Reading the interface of a minibinder for an Akkermansia acetyltransferase

The starting design is an 80-residue minibinder modelled against a GNAT family N-acetyltransferase from Akkermansia. Its first strand pairs with a target strand, its second helix covers a hydrophobic patch, and its tail runs beside another target strand.

Target: MIESGSGDIMIAERDNAVIGFVHVEENAPPPYPSVVPHKYACIIDFFVMREYRRNGAGRLLLDKVKRWTKSRNQEYLELMVWENNGSGRRFYEREHFTTASRTMRLDV

Starting design: QESEESPKEVAKKILKILKSDKVGFILLRRKGGKYFVIDEKKKKEYEISEEDAKLFIEYLSLLAANSKDGFFFNFFNASR

Predicted complex (target, then binder):
């Protein structure tokens, strides 16, 4: 998770228990000739216990990731979310994420 | 040292360092070949062993993997 030193895990806790966490990593696109070199942050995993979703723990964790992204001079913050994760998608949309790409599947 | 501590037991041990009645935030970070837990509110940094850090990370992964009602996760696949 963080053994490379290119990322951090931010953990929310209450009453000596984990109530949520986010794993963020620095990243860069492959050095293809058609790609301008740059750095960006990527959320790898983001989890909040069901009982704590309505009290802002998710937003507080995301705010810390936004500050982390800026402090590391990353050009943007990116993530992947499953299409069937409606609650996750709604949360990210409320937080002003927009779609960057789509992974498409054809069952054969 | 042969530790038989479970990931959950290690997580409890690490979280006891914080001893907070309110929502707190900590950072788990590797730097200079060492692992640290950082209490951002108290601005305190605590070195932990690599073994404990890996067990703590394993605990986080288990929480995420075992969540039937987990929202906000991007990369693991909940049972369908």
């Amino acid at each position: 998770m963080i053994e490379s030193g290119s990322g951090d895990i931010m953990i929310a806790e209450r009453d000596n228990a984990v109530i949520g966490f986010v794993h963020v990593e620095e990243n860069a696109p492959p050095p293809y000739p058609s790609v301008v070199p740059h750095k960006y942050a990527c959320i790898i995993d983001f989890f909040v216990m069901r009982e704590y979703r309505r009290n802002g723990a998710g937003r507080l964790l995301l705010d810390k990731v936004k500050r982390w992204t800026k402090s590391r001079n990353q050009e943007y913050l990116e993530l992947m979310v499953w299409e069937n994760n409606g609650s996750g998608r709604r949360f990210y949309e409320r937080e002003h994420f927009t779609t960057a790409s789509r992974t498409m599947r054809l069952d054969v | 040292q042969e530790s038989e501590e479970s990931p959950k037991e290690v997580a409890k041990k690490i979280l006891k360092i914080l001893k907070s009645d309110k929502v707190g935030f900590i950072l788990l970070r590797r730097k200079g070949g060492k692992y640290f837990v950082i209490d951002e509110k108290k601005k305190k940094e605590y070195e932990i062993s690599e073994e404990d850090a890996k067990l703590f990370i394993e605990y986080l992964s288990l929480l995420a993997a075992n969540s039937k009602d987990g929202f906000f996760f991007n990369f693991f696949n909940a049972s369908r």

All structures and binding effects here are computed predictions, and none has been measured. Each variant is compared with the baseline, the best design so far. Edited residues belong to the binder, and the partners they contact belong to the target.

Problem. The first variant carries F25I, S67N and F71V. Phe25 rests against target Ala12, Leu60, Leu61 and Lys64, Ser67 against Phe47, and Phe71 against Arg53. Would you regret ordering it?

Solution. No, predicted binding improves, and this becomes the baseline. Ile25 keeps the same partners, Asn67 adds target Met49, and Val71 forms a backbone hydrogen bond with Val48. A closer-fitting tail may help, though no edit is tested alone.

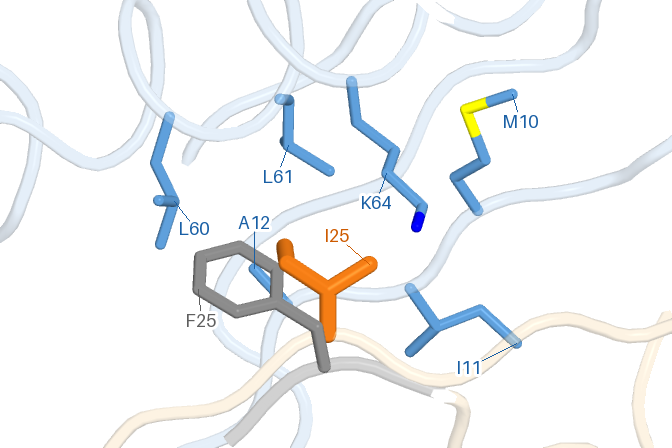
F25I near target Ala12, Leu60, Leu61 and Lys64, with the old side chain gray, the new one orange and target residues blue. In every panel, a dashed line is a polar contact in that particular model; a bond that most other predictions lack is treated as absent in the text.

Problem. Gly24 pairs with the backbone of target Glu13, Leu63 contacts Val18, Phe47 and Met49, and Asn74 meets Tyr92. Which way do G24N, L63V and N74L shift affinity?

Solution. Downward, in the prediction. Asn24 keeps the pairing and Leu74 meets target Asp45, but Val63 retains only Phe47. Valine may be too short to span this patch.

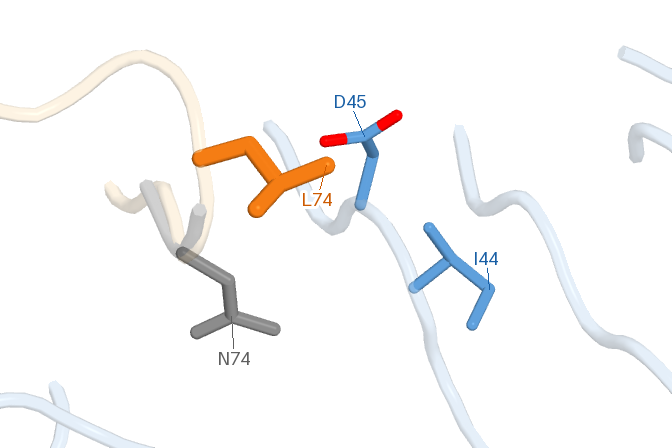
N74L near target Ile44 and Asp45, with the old binder laid onto the new pose.

Problem. Phe73 pairs with the backbone of target Phe46, Asn74 meets Tyr92, and Phe75 skims Ile44, Asp45 and Trp82. Do F73T, N74L and F75N gain affinity?

Solution. Yes, predicted affinity improves, and the baseline takes on these edits. Thr73 adds hydrogen bonds to target Tyr92 and the Met80 backbone, Leu74 contacts Asp45, and the Asn75 backbone bonds to Ile44 and Asp45. Smaller polar residues plausibly let the tail pair further along the target strand.

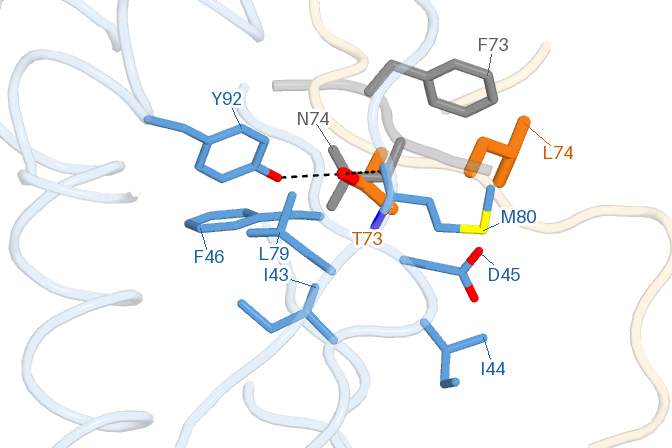
F73T and N74L near target Asp45, Phe46, Met80 and Tyr92.

Problem. Leu28 pairs with and leans on target Ile9, Ala64 contacts Phe21 and Phe47, and Asn67 contacts Phe47 and Met49. Would you regret L28Y, A64F and N67V?

Solution. Probably; predicted binding is far worse. Phe64 reaches more of the target, but Tyr28 loses Ile9 and Val67 has no stable partner. The added bulk may push the strand out of place.

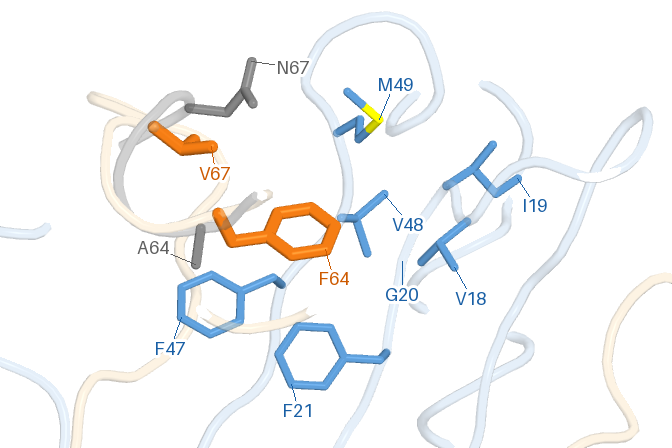
A64F and N67V near target Val18, Phe21, Phe47 and Met49.

Problem. Leu15 lies against target Glu13, Asn16 and Ala17, Leu27 against Met10, and Arg30 against Ile2 and Glu3. Predict the direction for L15R, L27Y and R30Y.

Solution. Affinity likely drops. Arg15 forms a salt bridge with target Glu13 but loses Ala17, Tyr27 adds Asp8, and Tyr30 only grazes Gly7. The new charge pair apparently cannot offset the lost packing.

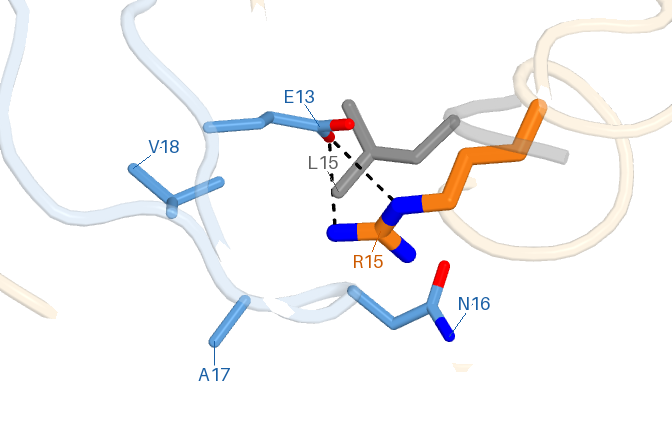
L15R near target Glu13, Asn16 and Ala17.

Problem. Arg29 forms a salt bridge with target Asp8, and Arg30 contacts Ile2 and Glu3. Phe72 nestles among Phe46, Val48, Arg53, Gly88, Phe91 and Tyr92. Do R29M, R30F and F72D raise affinity?

Solution. No, predicted affinity falls sharply. Phe30 keeps its partners, but Met29 loses the salt bridge. Asp72 trades hydrophobic packing and backbone pairing for bonds to target Arg53 and Ser87, probably a poor exchange in so aromatic a pocket.

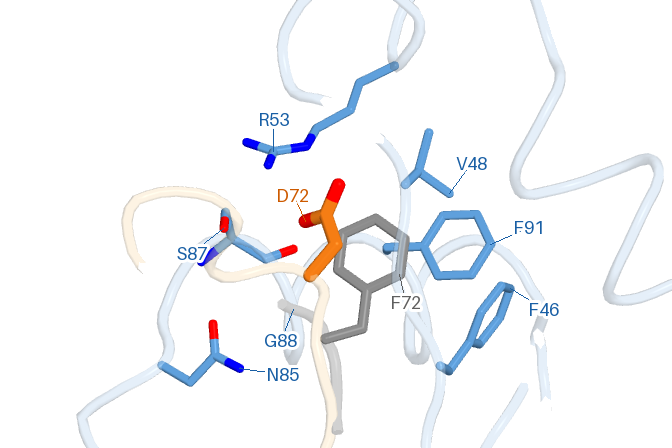
F72D near target Phe46, Arg53, Ser87 and Phe91.

Problem. Leu28 pairs with target Ile9, binder Leu60 covers Ile11, Val18 and Phe21, and Arg80 has no stable partner. Would you regret L28R, L60K and R80D?

Solution. Probably; modelled binding is much worse, and the pose shifts. Arg28 and Lys60 form salt bridges with target Asp8 and Asp45, while Asp80 stays free. Charges on this hydrophobic face likely disturb the strand pairing, which breaks at binder positions 24 and 28.

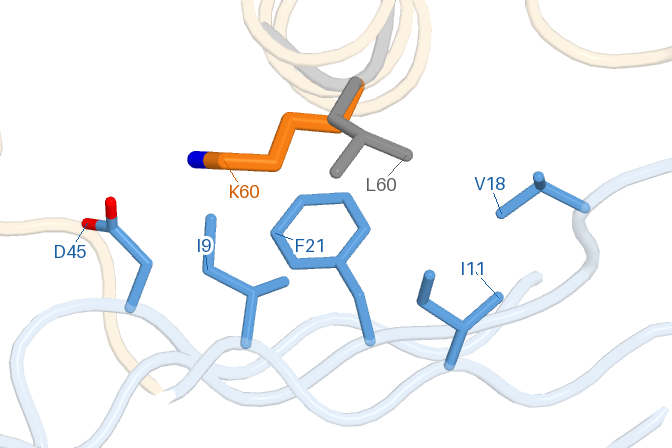
L60K near target Ile9, Ile11, Phe21 and Asp45.

Problem. Arg29 bridges to target Asp8, Phe56 rests on Ile11, and Phe72 fills its pocket. Where do R29F, F56S and F72M send affinity?

Solution. Steeply down, by prediction. Met72 keeps most pocket contacts, but Phe29 loses the salt bridge and Ser56 loses target Ile11. Those losses could explain much of the drop.

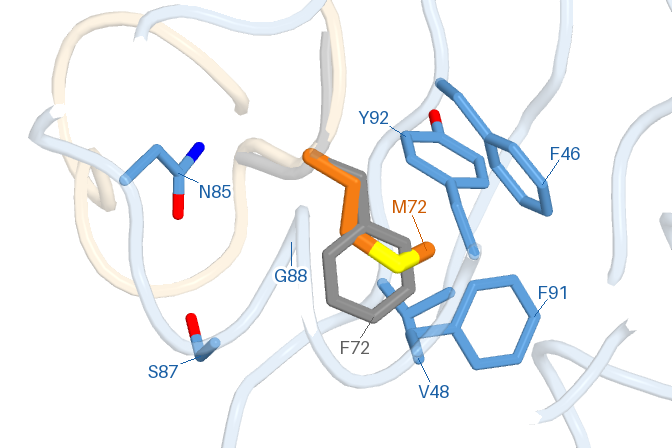
F72M near target Phe46, Val48, Phe91 and Tyr92.

Problem. Val23 contacts target Arg14, Lys31 has no lasting contact, and Thr73 hydrogen-bonds to Phe46, Met80 and Tyr92. Are V23I, K31E and T73N a gain?

Solution. No, computed affinity drops greatly. Ile23 adds target Ile19, and Glu31 remains free. Asn73 swaps the Met80 bond for one to Ile44, while binder Val71 loses Asn85. Threonine may fit more precisely, but the contacts hardly explain so large a fall.

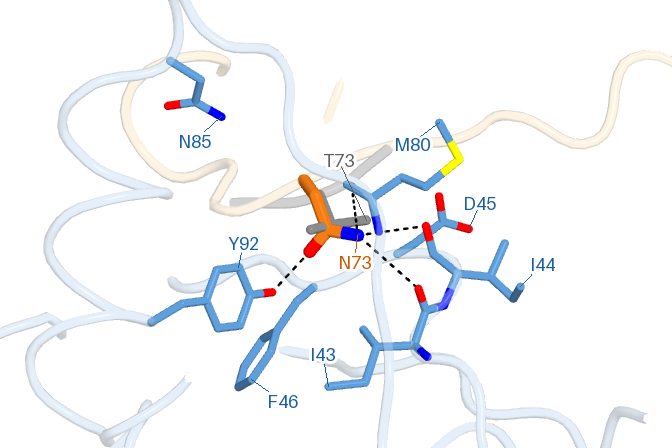
T73N near target Ile44, Phe46, Met80 and Tyr92.

Problem. Leu15 contacts target Glu13, Asn16 and Ala17, Arg30 contacts Ile2 and Glu3, and Arg80 is unengaged. Would you regret L15F, R30I and R80H?

Solution. Not really; predicted binding is about the same, and the baseline stays. Phe15 adds target Val18, Ile30 keeps Ile2 and pairs with the Gly5 backbone, and His80 stays free. These positions seem to allow some variation.

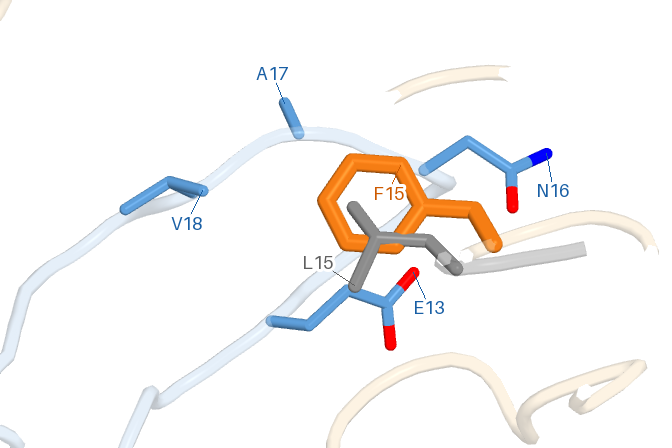
L15F near target Glu13, Asn16, Ala17 and Val18.

Problem. Leu28 and Ile57 both lean on target Ile9, and Arg30 on Ile2 and Glu3. Predict the effect of L28V, R30V and I57L.

Solution. Affinity likely falls. Val28 keeps only its backbone pairing, Leu57 just brushes target Ile9, and Val30 loses Glu3. Even conservative edits can apparently leave Ile9 poorly covered.

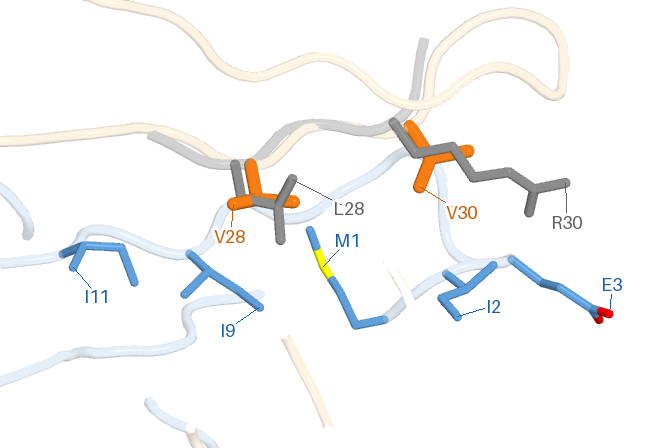
R30V and L28V near target Ile2, Glu3 and Ile9.

Problem. Gly24 pairs with target Glu13, Lys31 is unengaged, and Phe72 occupies the pocket lined by Phe46, Phe91 and Tyr92. Do G24S, K31E and F72L gain affinity?

Solution. No, predicted affinity declines. Ser24 adds a hydrogen bond to target Glu13, and Glu31 finds no partner. Leu72 loses Val48, Arg53 and Gly88, suggesting that it underfills the pocket.

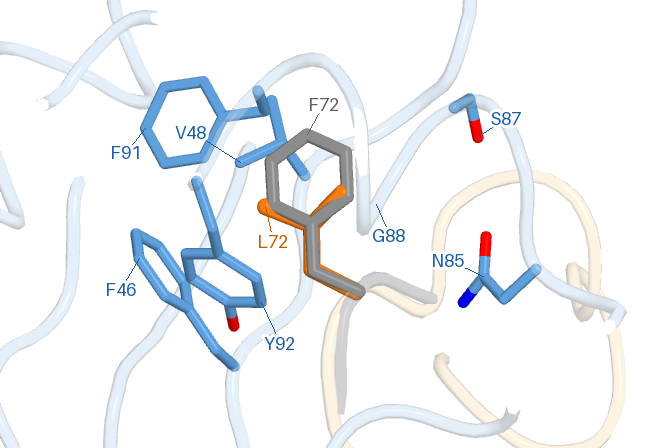
F72L near target Phe46, Val48, Phe91 and Tyr92.

Problem. Ile25 sits against target Ala12, Leu60, Leu61 and Lys64, Leu63 against Val18, Phe47 and Met49, and Leu74 against Asp45. Would you regret I25R, L63V and L74M?

Solution. Probably; expected binding is far worse. Arg25 abandons its site for target Ile11, Val63 again keeps only Phe47, and Met74 makes only glancing contact. Arginine likely suits neither the target's leucines nor its positive Lys64.

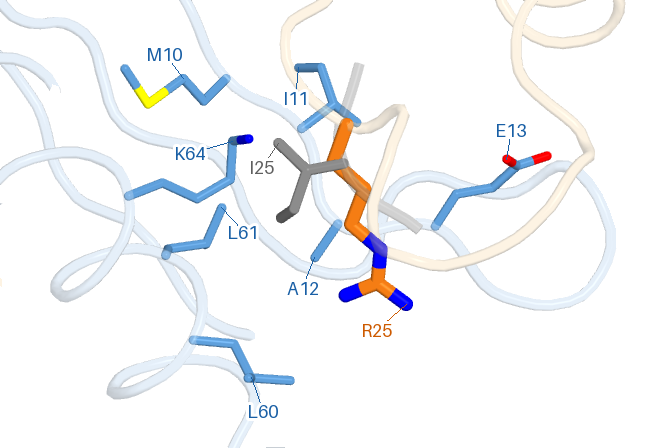
I25R near target Ile11, Ala12, Leu60, Leu61 and Lys64.

Problem. Phe56 rests on target Ile11, Gly70 pairs with the Val48 backbone, and Arg80 is free. Which way do F56P, G70S and R80D move affinity?

Solution. Far downward, in the model. Ser70 gains contacts, including target Arg50 and Arg53, and Asp80 stays free. Pro56 loses Ile11, and binder Leu15 loses its partners. Proline may distort the helix as well as removing an aromatic contact.

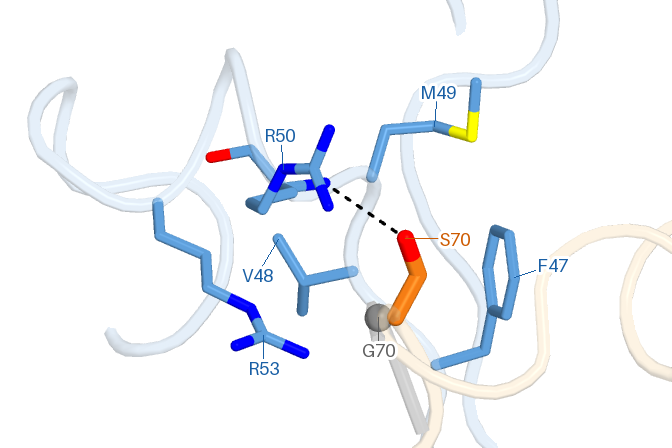
G70S near target Phe47, Val48, Arg50 and Arg53.

Problem. Ser20 hydrogen-bonds to target Glu13, Gly33 has no stable partner, and Ala64 contacts Phe21 and Phe47. Are S20E, G33A and A64P a gain?

Solution. No, predicted affinity decreases. Glu20 loses the hydrogen bond, perhaps repelled by target Glu13, and Ala33 stays free. Pro64 loses Phe21 and may strain the helix.

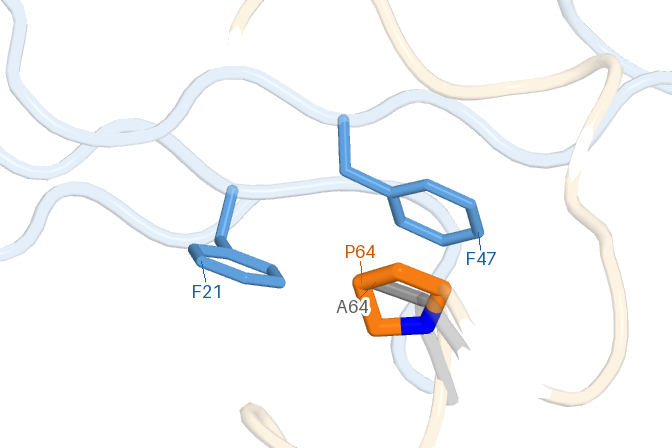
A64P near target Phe21 and Phe47.

Problem. Val23 contacts target Arg14, Phe72 fills its pocket, and the Asn75 backbone bonds to Ile44 and Asp45. Would you regret V23I, F72I and N75L?

Solution. Probably; predicted binding worsens. Ile23 adds target Ile19, and Leu75 keeps its bonds while packing against Ile44 and Met80. Ile72 loses the same partners as leucine did, again suggesting an underfilled pocket.

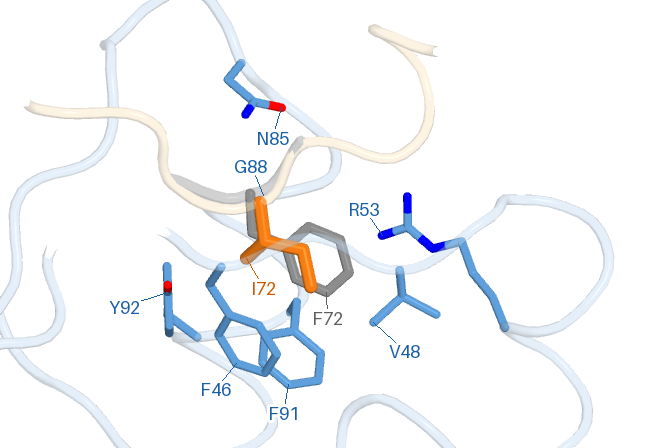
F72I near target Phe46, Val48, Arg53 and Phe91.

Problem. Lys12 grazes target Asn16, Lys22 grazes Glu13, and Leu74 contacts Asp45. Predict the direction for K12Y, K22V and L74D.

Solution. Neither; affinity is likely about unchanged, so the baseline stays. Tyr12 settles against target Asn16, Val22 remains marginal, and Asp74 hydrogen-bonds to Trp82. Position 74 apparently need not be hydrophobic.

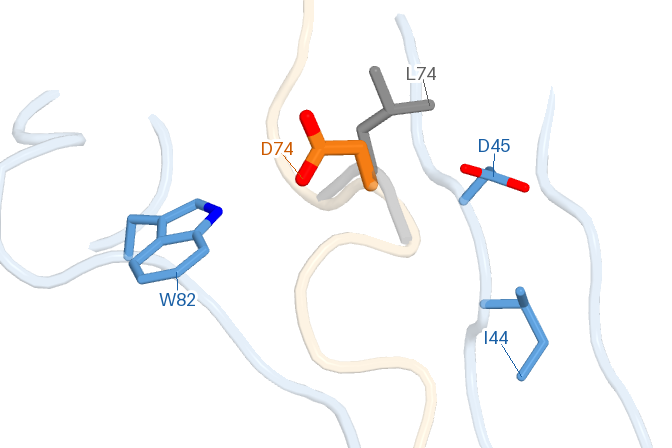
L74D near target Ile44, Asp45 and Trp82.

Problem. Lys12 grazes target Asn16, Val23 contacts Arg14, and Thr73 bonds to Phe46, Met80 and Tyr92. Do K12E, V23I and T73F gain affinity?

Solution. No, predicted affinity is much lower. Glu12 stays marginal, while Ile23 and Phe73 add packing. However, Phe73 loses the hydrogen bonds to target Met80 and Tyr92, and binder Asn75 unpairs from Ile44. The ring may crowd the tail off its partner strand.

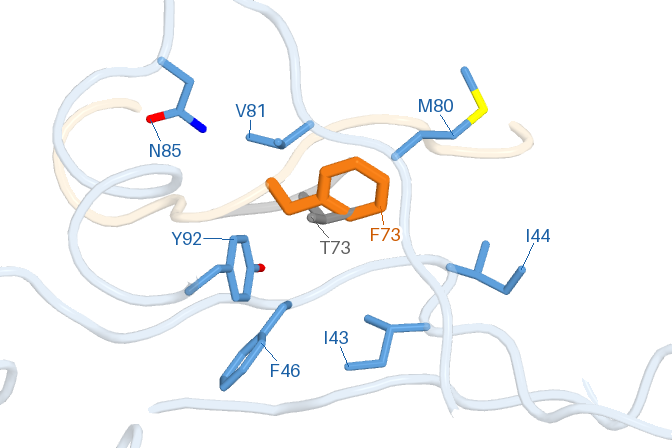
T73F near target Ile44, Met80, Val81 and Tyr92.

Problem. Ile25 contacts target Ala12, Leu60, Leu61 and Lys64, binder Leu60 covers Ile11, Val18 and Phe21, and Phe72 fills its pocket. Would you regret I25W, L60Y and F72Y?

Solution. Probably; computed binding is far worse. Trp25 adds target Met10 and Ile11, but Tyr60 keeps only Phe21, Tyr72 loses Arg53, and binder Leu15 loses its partners. The larger side chains may pry the surfaces apart.

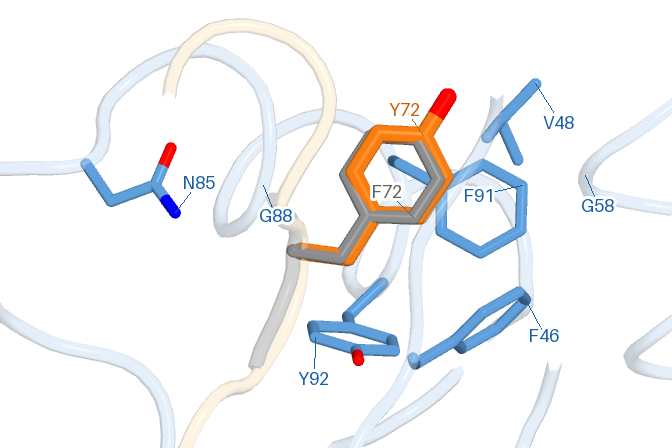
F72Y near target Phe46, Val48, Phe91 and Tyr92.

The best design is the third variant, carrying F25I, S67N, F71V, F73T, N74L and F75N. It has a confidently modelled interface and is predicted to bind far better than the start.

Final design: QESEESPKEVAKKILKILKSDKVGIILLRRKGGKYFVIDEKKKKEYEISEEDAKLFIEYLSLLAANNKDGVFTLNFNASR

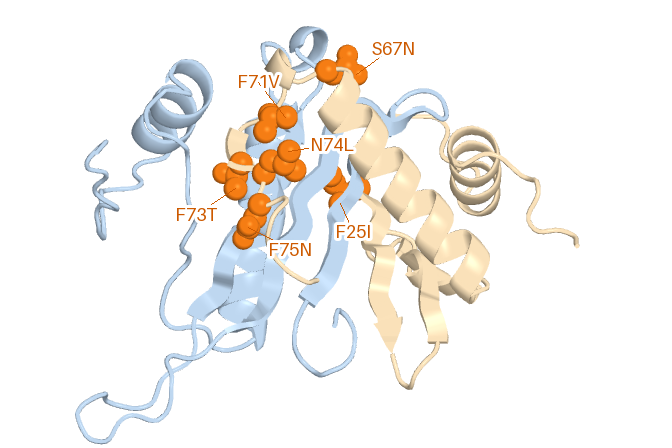
The whole final complex, with the target pale blue, the binder pale orange and side chains that differ from the start as orange spheres.

Because edits come in groups, each position's preference is an inference. The predictions favor backbone pairing along two stretches of the target: binder Gly24, Ile26 and Leu28 with Glu13, Ile11 and Ile9, and the binder's tail with Val48, Phe46 and Ile44. In the tail they favor phenylalanine at 72, filling the aromatic pocket, and threonine at 73, hydrogen-bonding to target Met80 and Tyr92.

They also favor well-fitted hydrophobic side chains at binder Ile25, Leu28, Phe56, Ile57, Leu60 and Leu63, a small Ala64, and polar contacts from Ser20 to target Glu13 and from Arg29 to target Asp8. Binder positions 12, 15, 22, 30, 74 and 80 appear to accept some substitutions. The predictions disfavor charges or oversized rings on the hydrophobic face, shortened anchoring side chains, prolines in the second helix, and extra contacts gained at the cost of strand pairing.